# Antibody design against a Planctomycetota anti-sigma factor antagonist

Target sequence: MSNEHGLIIEIDGAEQPLVRLRGEIDLRSSPMLRERLLDLVERRPQRVILDLSDVQYMDSSGVGTVVELKRRLDRAGAPIVLVGLQPRVRSVFEITKLDQFFKIVDTVEQAQQA

Starting antibody Fv: VH: QVQLVQSGAEVKKPGSSVKVSCKASGGSIGLFYVSWVRQAPGQGLEWMGWIFAKFDAENYAQKFQGRVIITADESSNTAYMELNSLKSEDTAVYYCAKQNTGLDLGPGEPDPDALNIWGQGTMVTVSS VL: DIVLTQTPLSLPVSLGDQASISCRSSQSLLDSNGDNLLHWYLQKPGQSPKLLIYKASNRFSGVPDRFSGSGSGTDFTLKISRVEAEDLGVYFCSQSLNILRRTFGAGTKLELK

Predicted complex (target, then binder):
């Protein structure tokens, strides 16, 4: 569990990790998040679930970090599913059409069934 | 109004590489998707991949994965497509084309969700 | 991948004729917003493609009203009510249901008899 710059990061599981994020993902918190996510990718997970249901805000640095995670997992052949985009965050993805680049579901249970 | 202007025609030998440029004007290349589409003589259109420069996001059609590299330079407002290990069947006209995002639409402007602005095309001929 | 099948592949016409071109998709192109993500392009000889119709039935800016699109799900039609000389060329349908896997139909050549 990491808690820096208004972002709490919890990672549960090794082969199919569930990454729970809480708070804000912005220029201040994105570097720590990126470091954690790159460490996760190095463990070669079979699938990643990124739970954003408690993320109230995400700026372009946060979006870029999530895109980088997607790119690295694609090279490794591992799917990623995003969970629970709040309206403000969902709007950023929809305006940029990145909602079509990601698999997005409403709940962790749905992500586990995907 | 966005316009896309591509680099000139090229003649290449098999096994070499080509890099085609696509310069945008009238708008920032970081605000929209740039796709690359090719057309062999007398043939249909074949999508190769896209880039969204603002987030350094890219995606490639499976047929071209490993041979194509799509990049962009926001400071020069230019996208690039590099195709490696050229074969005679890569002889084609290569187009760049723009797809809007909400970042480059005006208020109330409809989003066609299509490739609505195309470059003029770049003929690449691969022959020995 | 989504396969788009156009018919006919060649359509000879006389000027003033009505023309009709079909595009059939291997899967539904209806998205969660109720939009049919099927688009029509015209490529005139020696030119790049130009967008004519987006989301099945919407004319793009500057496209004459003699062009119309219809259809939903898997079956789509482009009609030209009175063919003019500037309408000659190759017509392509294309889908954008997923930006990761954009595909095109093989094209329909509209040409004079």
């Amino acid at each position: 569990m990491s808690n820096e710059h208004g972002l709490i990061i919890e990672i549960d599981g090794a082969e199919q990790p569930l990454v729970r994020l809480r708070g804000e993902i912005d220029l201040r918190s994105s570097p720590m998040l990126r470091e954690r996510l790159l460490d996760l990718v190095e463990r070669r997970p079979q699938r990643v679930i990124l739970d954003l249901s408690d993320v109230q805000y995400m700026d372009s640095s946060g979006v870029g970090t999530v895109v980088e995670l997607k790119r690295r997992l694609d090279r490794a052949g591992a799917p990623i599913v995003l969970v629970g985009l709040q309206p403000r965050v969902r709007s950023v993805f929809e305006i940029t059409k990145l909602d079509q680049f990601f698999k997005i579901v409403d709940t962790v249970e749905q992500a586990q069934q995907a | 109004q966005v316009q896309l202007v591509q680099s000139g025609a090229e003649v290449k030998k098999p096994g070499s590489s080509v890099k085609v440029s696509c310069k945008a004007s009238g708008g920032s290349i970081g605000l929209f998707y740039v796709s690359w589409v090719r057309q062999a003589p007398g043939q249909g259109l074949e999508w190769m991949g896209w880039i969204f420069a603002k987030f350094d996001a890219e995606n490639y059609a499976q047929k071209f994965q490993g041979r194509v590299i799509i990049t962009a330079d926001e400071s020069s407002n230019t996208a690039y497509m590099e195709l490696n290990s050229l074969k005679s069947e890569d002889t084609a006209v290569y187009y760049c084309a723009k797809q809007n995002t909400g970042l480059d639409l005006g208020p109330g402007e409809p989003d066609p969700d299509a490739l609505n602005i195309w470059g003029q095309g770049t003929m690449v001929t691969v022959s020995s | 991948d989504i396969v788009l099948t156009q018919t006919p592949l060649s359509l000879p016409v006389s000027l003033g004729d009505q023309a009709s071109i079909s595009c059939r998709s291997s899967q539904s192109l209806l998205d969660s917003n109720g939009d049919n993500l099927l688009h029509w392009y015209l490529q005139k000889p020696g030119q790049s493609p130009k967008l004519l119709i987006y989301k099945a039935s919407n004319r793009f800016s500057g496209v004459p009203d003699r062009f119309s699109g219809s259809g939903s799900g898997t079956d789509f039609t482009l009609k030209i009510s009175r063919v003019e000389a500037e309408d000659l060329g190759v017509y392509f349908c294309s889908q954008s249901l997923n930006i990761l896997r954009r595909t095109f139909g093989a094209g329909t050549k509209l040409e004079l008899k």

The site combines helical residues (Ser60, Val63, Gly64, Val67, Arg71, Ile95, Thr96, Leu98, Gln100 and Phe101) with Lys97 in a loop. Antibody residues are labelled heavy-chain or light-chain and numbered sequentially along each chain; unlabelled residues are the target's. All structures and binding effects here are computed predictions, not laboratory measurements.

## Design 1: heavy-chain Tyr33His and Phe52Leu, light-chain Asn33Lys

Heavy-chain Tyr33 hydrogen-bonds to the Thr96 backbone and lies against Lys97, heavy-chain Phe52 meets Thr96, and light-chain Asn33 has no stable contact.

This design is a stronger predicted binder than the start, and its changes carry forward. The histidine keeps the tyrosine's contacts, the leucine meets Leu98, and the lysine makes no lasting contact. Heavy-chain Ala57 now reaches Phe101, and light-chain Leu97 and Ile99 form backbone hydrogen bonds to Gln100. Smaller side chains may let the loops settle closer, though no change is isolated.

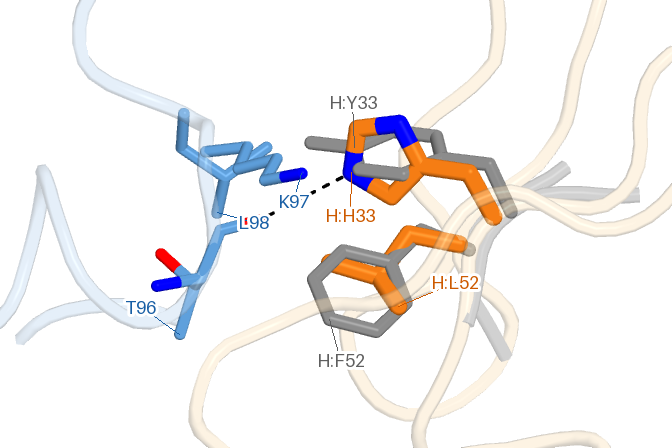
Heavy-chain Tyr33His and Phe52Leu beside Thr96, Lys97 and Leu98, with old side chains gray, new ones orange and target residues blue. Each close-up shows one of several predicted models, with close polar atoms joined by dashes; the description keeps to bonds found in a majority of the models.

## Design 2: heavy-chain Leu52Thr and Phe55Trp, light-chain Ser96His

Heavy-chain Leu52 touches Leu98, while heavy-chain Phe55 nestles among Ser60, Val63, Val67, Thr96 and Leu98. Light-chain Ser96 grazes Gln100.

Together the changes greatly weaken the predicted interaction. No reliable pose emerges, so crowding by the tryptophan is only a guess.

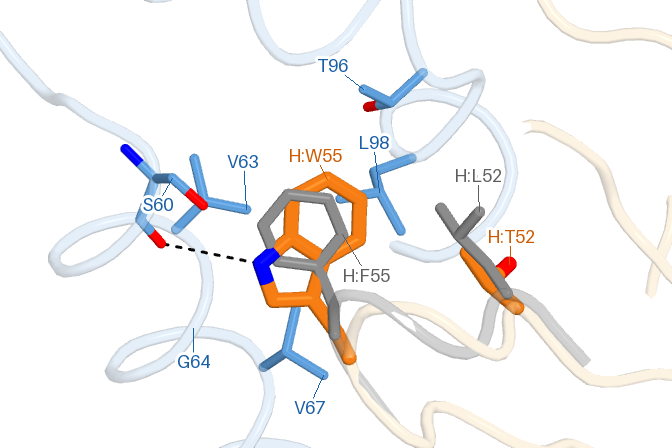
Heavy-chain Phe55Trp and Leu52Thr near Ser60, Val63, Val67, Thr96 and Leu98.

## Design 3: heavy-chain Gln99Val

Heavy-chain Gln99, in CDR-H3, only brushes Lys97.

Valine helps predicted binding and is kept. It too only brushes Lys97, while heavy-chain Leu103 loses Ile95 and light-chain Leu100 loses Phe101. The contacts do not explain the gain.

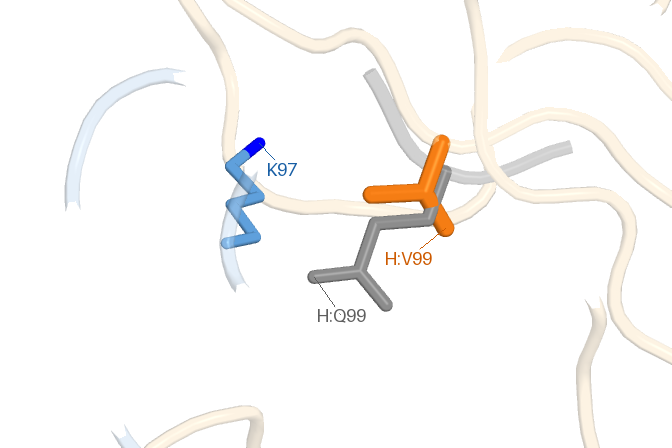
Heavy-chain Gln99Val beside Lys97.

## Design 4: heavy-chain Asp113Trp

Heavy-chain Asp113, also in CDR-H3, forms a salt bridge with Lys97.

With tryptophan here, the target is expected to find the antibody a looser partner than the best design so far. The ring lies against Lys97 and Gln100, but the salt bridge goes, as does the hydrogen bond from light-chain Leu97 to Gln100. Added packing apparently cannot replace a complementary charge.

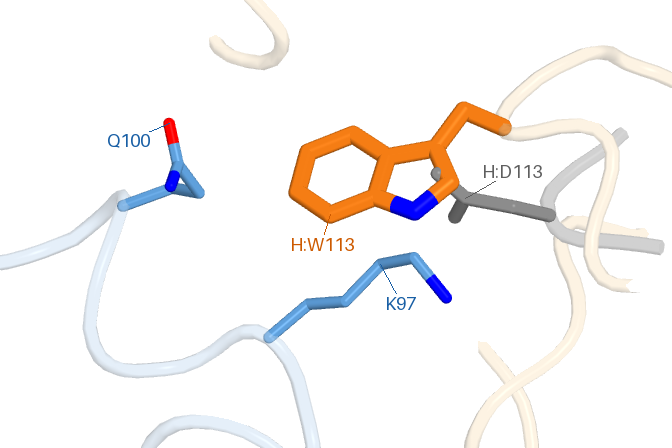
Heavy-chain Asp113Trp beside Lys97 and Gln100.

## Design 5: heavy-chain Ser28Asn and Asp56Gly, light-chain Ser96Gly

Heavy-chain Asp56 holds Arg71 through a salt bridge and a backbone hydrogen bond. Neither serine has a stable target contact.

The modelled interaction gains strength, making this the best design so far. Heavy-chain Gly56 merely skims Val67 and Arg71, and the other new residues make no lasting contact. The salt bridge seems dispensable. Glycine may ease the CDR-H2 turn, but any of the three changes could be responsible.

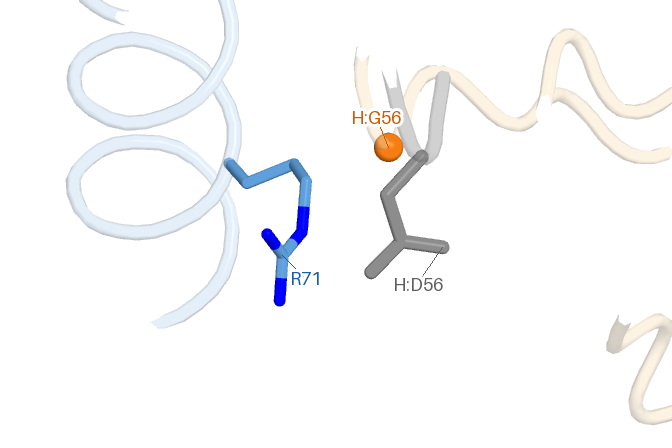
Heavy-chain Asp56Gly beside Arg71.

## Design 6: heavy-chain Phe55Tyr, Gly56Ser and Asp113Gly

Heavy-chain Phe55 contacts Ser60, Val63, Thr96 and Leu98, heavy-chain Gly56 skims Val67 and Arg71, and heavy-chain Asp113 pairs with Lys97.

Modelling suggests a large loss of affinity. The tyrosine loses Leu98, the serine finds no partner, and the glycine cannot form the salt bridge. Both the missing charge and a hydroxyl in a largely nonpolar patch could contribute.

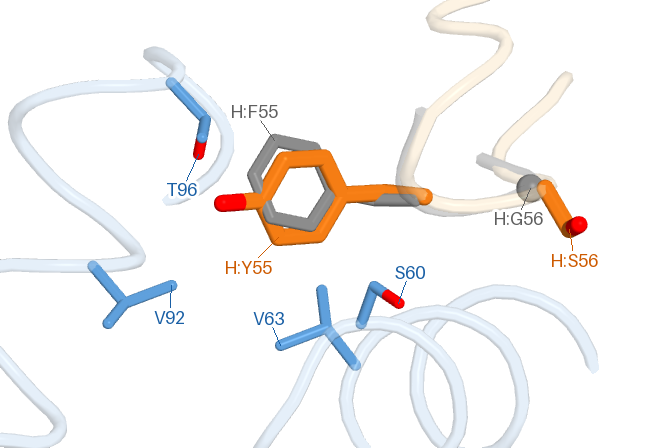
Heavy-chain Phe55Tyr and Gly56Ser near Ser60, Val63, Val92 and Thr96, with the old binder laid onto the new pose.

## Design 7: heavy-chain Gly56Ala, light-chain Ile99Tyr and Leu100Phe

Heavy-chain Gly56 sits at the interface edge. In CDR-L3, light-chain Ile99 touches Lys97 and makes a backbone hydrogen bond to Gln100, which light-chain Leu100 also touches.

This is a much weaker predicted binder than the best design so far. The alanine has no stable contact. Both rings keep their predecessors' packing and the phenylalanine adds Phe101, but the hydrogen bond disappears, perhaps because extra bulk displaces the loop.

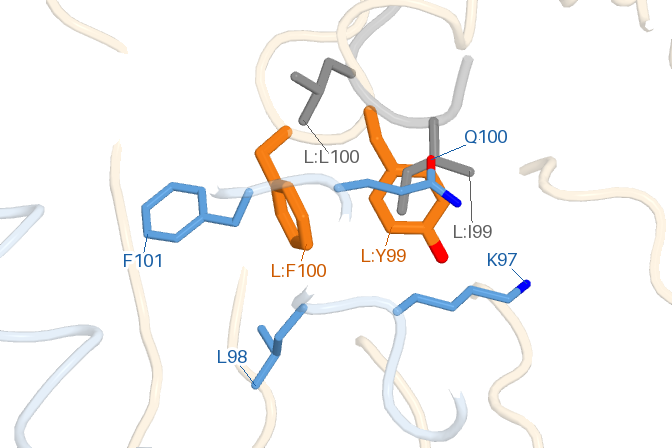
Light-chain Ile99Tyr and Leu100Phe near Lys97, Leu98, Gln100 and Phe101.

## Design 8: heavy-chain Trp50Leu, Leu52Trp and Gly56Asp

Heavy-chain Trp50 covers Leu98 and Phe101, heavy-chain Leu52 touches Thr96 and Leu98, and heavy-chain Gly56 lies near Arg71.

The combination sharply weakens the computed interaction. The aspartate regains its bonds to Arg71 and the new tryptophan keeps Thr96 and Leu98. However, heavy-chain Leu50 misses Leu98, and heavy-chain Phe55 and Leu103 lose Thr96. Moving the bulk along CDR-H2 may spoil the fit.

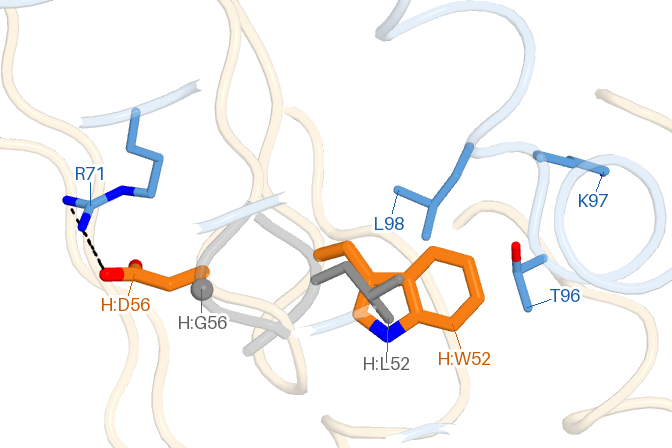
Heavy-chain Leu52Trp and Gly56Asp near Arg71, Thr96, Lys97 and Leu98.

## Design 9: heavy-chain Ala57His and Thr101Tyr, light-chain Ile99His

Heavy-chain Ala57 rests against Phe101, heavy-chain Thr101 against Thr96, and light-chain Ile99 against Lys97 and Gln100.

These changes badly hurt predicted binding, and the antibody cannot be placed with confidence. Rings may be too large for these close contacts, but the cause is unresolved.

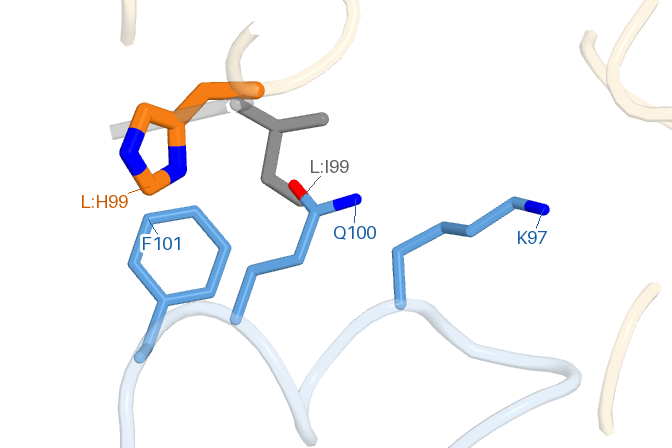
Light-chain Ile99His near Lys97, Gln100 and Phe101.

## Design 10: heavy-chain Leu103Lys

Heavy-chain Leu103, in CDR-H3, leans on Thr96.

Lysine is expected to make the antibody a far looser partner. It leaves Thr96 and only grazes Ile95, while heavy-chain Trp50 loses Leu98 and light-chain Ile99 loses Lys97. This lone change suggests that the position prefers a nonpolar side chain to a positive charge.

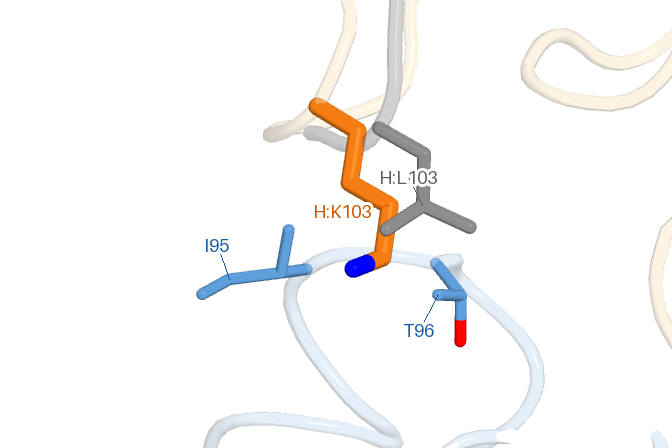
Heavy-chain Leu103Lys beside Ile95 and Thr96.

## Design 11: heavy-chain Gly56Gln

Heavy-chain Gly56 has only glancing contact with Val67 and Arg71.

The predicted interaction keeps about the same strength, and the best design so far stands. Glutamine hydrogen-bonds to Arg71, but an edge bond probably gains little over bonding to water. Glycine is evidently not essential here.

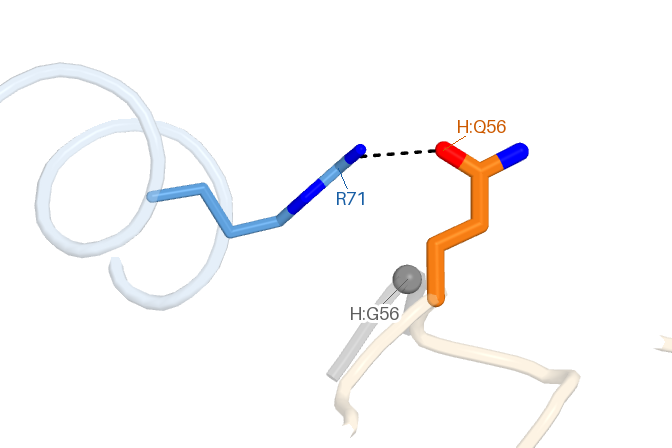
Heavy-chain Gly56Gln beside Arg71.

## Design 12: heavy-chain Phe55Leu and Ala57Arg, light-chain Leu100Pro

Heavy-chain Phe55 occupies the patch around Val63 and Leu98, heavy-chain Ala57 meets Phe101, and light-chain Leu100 meets Gln100.

Modelling suggests a steep drop in affinity. The pose shifts, taking the leucine to Val67, Lys70 and Phe101. The arginine pairs with Asp74 but sits near the like-charged Lys70, and the proline has no stable contact. Heavy-chain Trp50 and Leu52 lose Leu98, and heavy-chain Asn100 loses its hydrogen bond to Lys97. The new contacts seem a poor trade for that core.

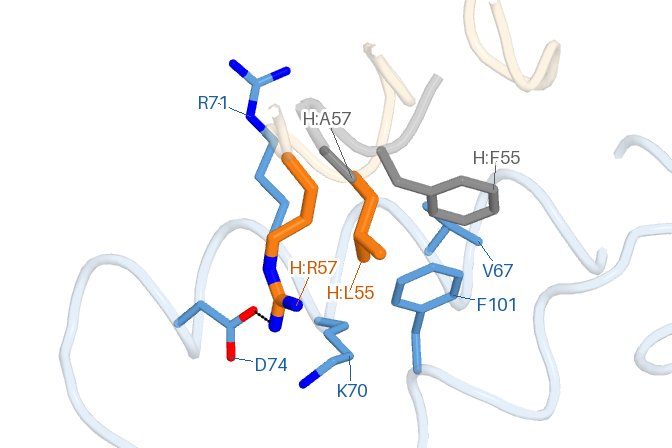
Heavy-chain Phe55Leu and Ala57Arg near Val67, Lys70, Arg71, Asp74 and Phe101, with the old binder laid onto the new pose.

## Design 13: heavy-chain Gly102Asp and Asp113Glu, light-chain Leu97Thr

Heavy-chain Gly102 bonds backbone to backbone with Ile95, heavy-chain Asp113 pairs with Lys97, and light-chain Leu97 makes a backbone hydrogen bond to Gln100.

Predicted binding is far weaker than in the best design so far. The new aspartate keeps the Ile95 bond, but the glutamate forms no salt bridge and the threonine loses Gln100. Pairing with Lys97 may depend on side-chain length as well as charge.

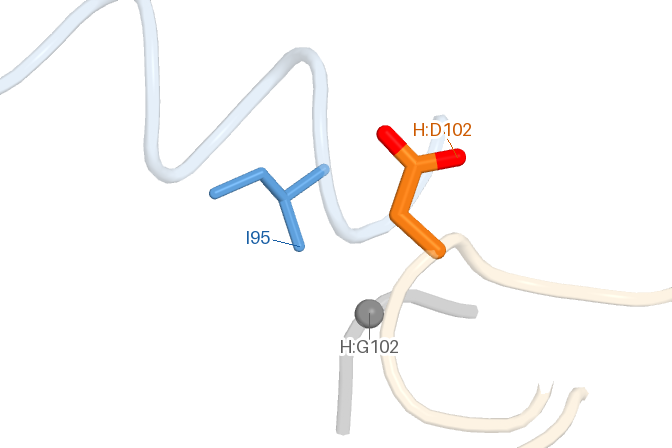
Heavy-chain Gly102Asp beside Ile95.

## Design 14: heavy-chain Leu52Thr, Phe55Ile and Asn100Trp

Heavy-chain Leu52 and Phe55 both contact Thr96 and Leu98, and heavy-chain Asn100 makes a backbone hydrogen bond to Lys97.

The changes greatly weaken the modelled interaction, leaving no dependable pose. Smaller, branched side chains may cover Leu98 poorly, though the tryptophan could equally be responsible.

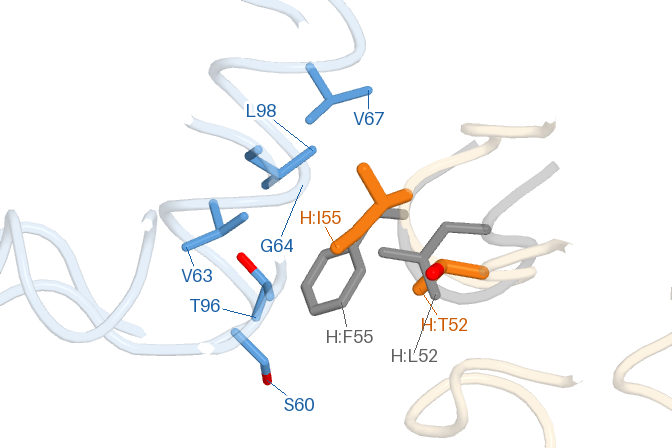
Heavy-chain Phe55Ile and Leu52Thr near Ser60, Val63, Val67, Thr96 and Leu98.

## The best design overall

Design 5 has a confidently modelled interface and is predicted to bind far better than the start. It carries heavy-chain Ser28Asn, Tyr33His, Phe52Leu, Asp56Gly and Gln99Val, with light-chain Asn33Lys and Ser96Gly.

Final sequence: VH: QVQLVQSGAEVKKPGSSVKVSCKASGGNIGLFHVSWVRQAPGQGLEWMGWILAKFGAENYAQKFQGRVIITADESSNTAYMELNSLKSEDTAVYYCAKVNTGLDLGPGEPDPDALNIWGQGTMVTVSS VL: DIVLTQTPLSLPVSLGDQASISCRSSQSLLDSKGDNLLHWYLQKPGQSPKLLIYKASNRFSGVPDRFSGSGSGTDFTLKISRVEAEDLGVYFCSQGLNILRRTFGAGTKLELK

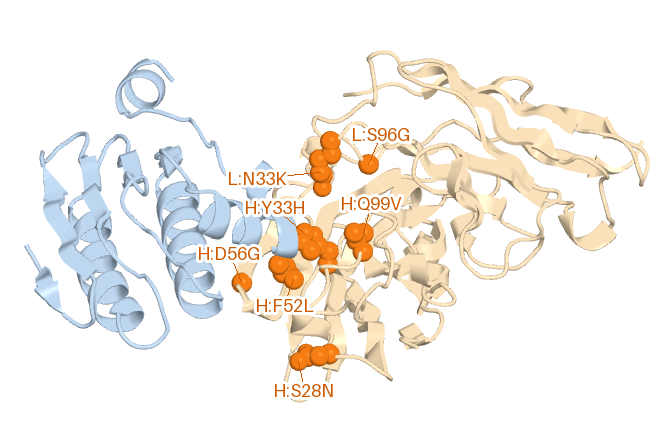
The final complex, with the target pale blue, the binder pale orange and side chains that differ from the start as orange spheres.

## What this target wants from a binder

The predictions favor nonpolar cover over Val63, Thr96, Leu98 and Phe101, supplied by heavy-chain Trp50, Leu52, Phe55, Ala57 and Leu103. Every design replacing heavy-chain Phe55 fares far worse, though each also carries other changes.

They favor short acidic side chains around Lys97, at heavy-chain Asp111 and Asp113. The best design also keeps hydrogen bonds involving backbone atoms: heavy-chain His33 to Thr96, heavy-chain Asn100 to Lys97, heavy-chain Gly102 to Ile95, and light-chain Leu97 and Ile99 to Gln100.

Valine is preferred to glutamine at heavy-chain 99, while glycine and glutamine serve about equally at heavy-chain 56, where bonding to Arg71 appears optional. The clearest things to avoid are lysine at heavy-chain 103, trading the heavy-chain Asp113 salt bridge for bulk and, less certainly, crowding CDR-H2 or CDR-L3 with new rings.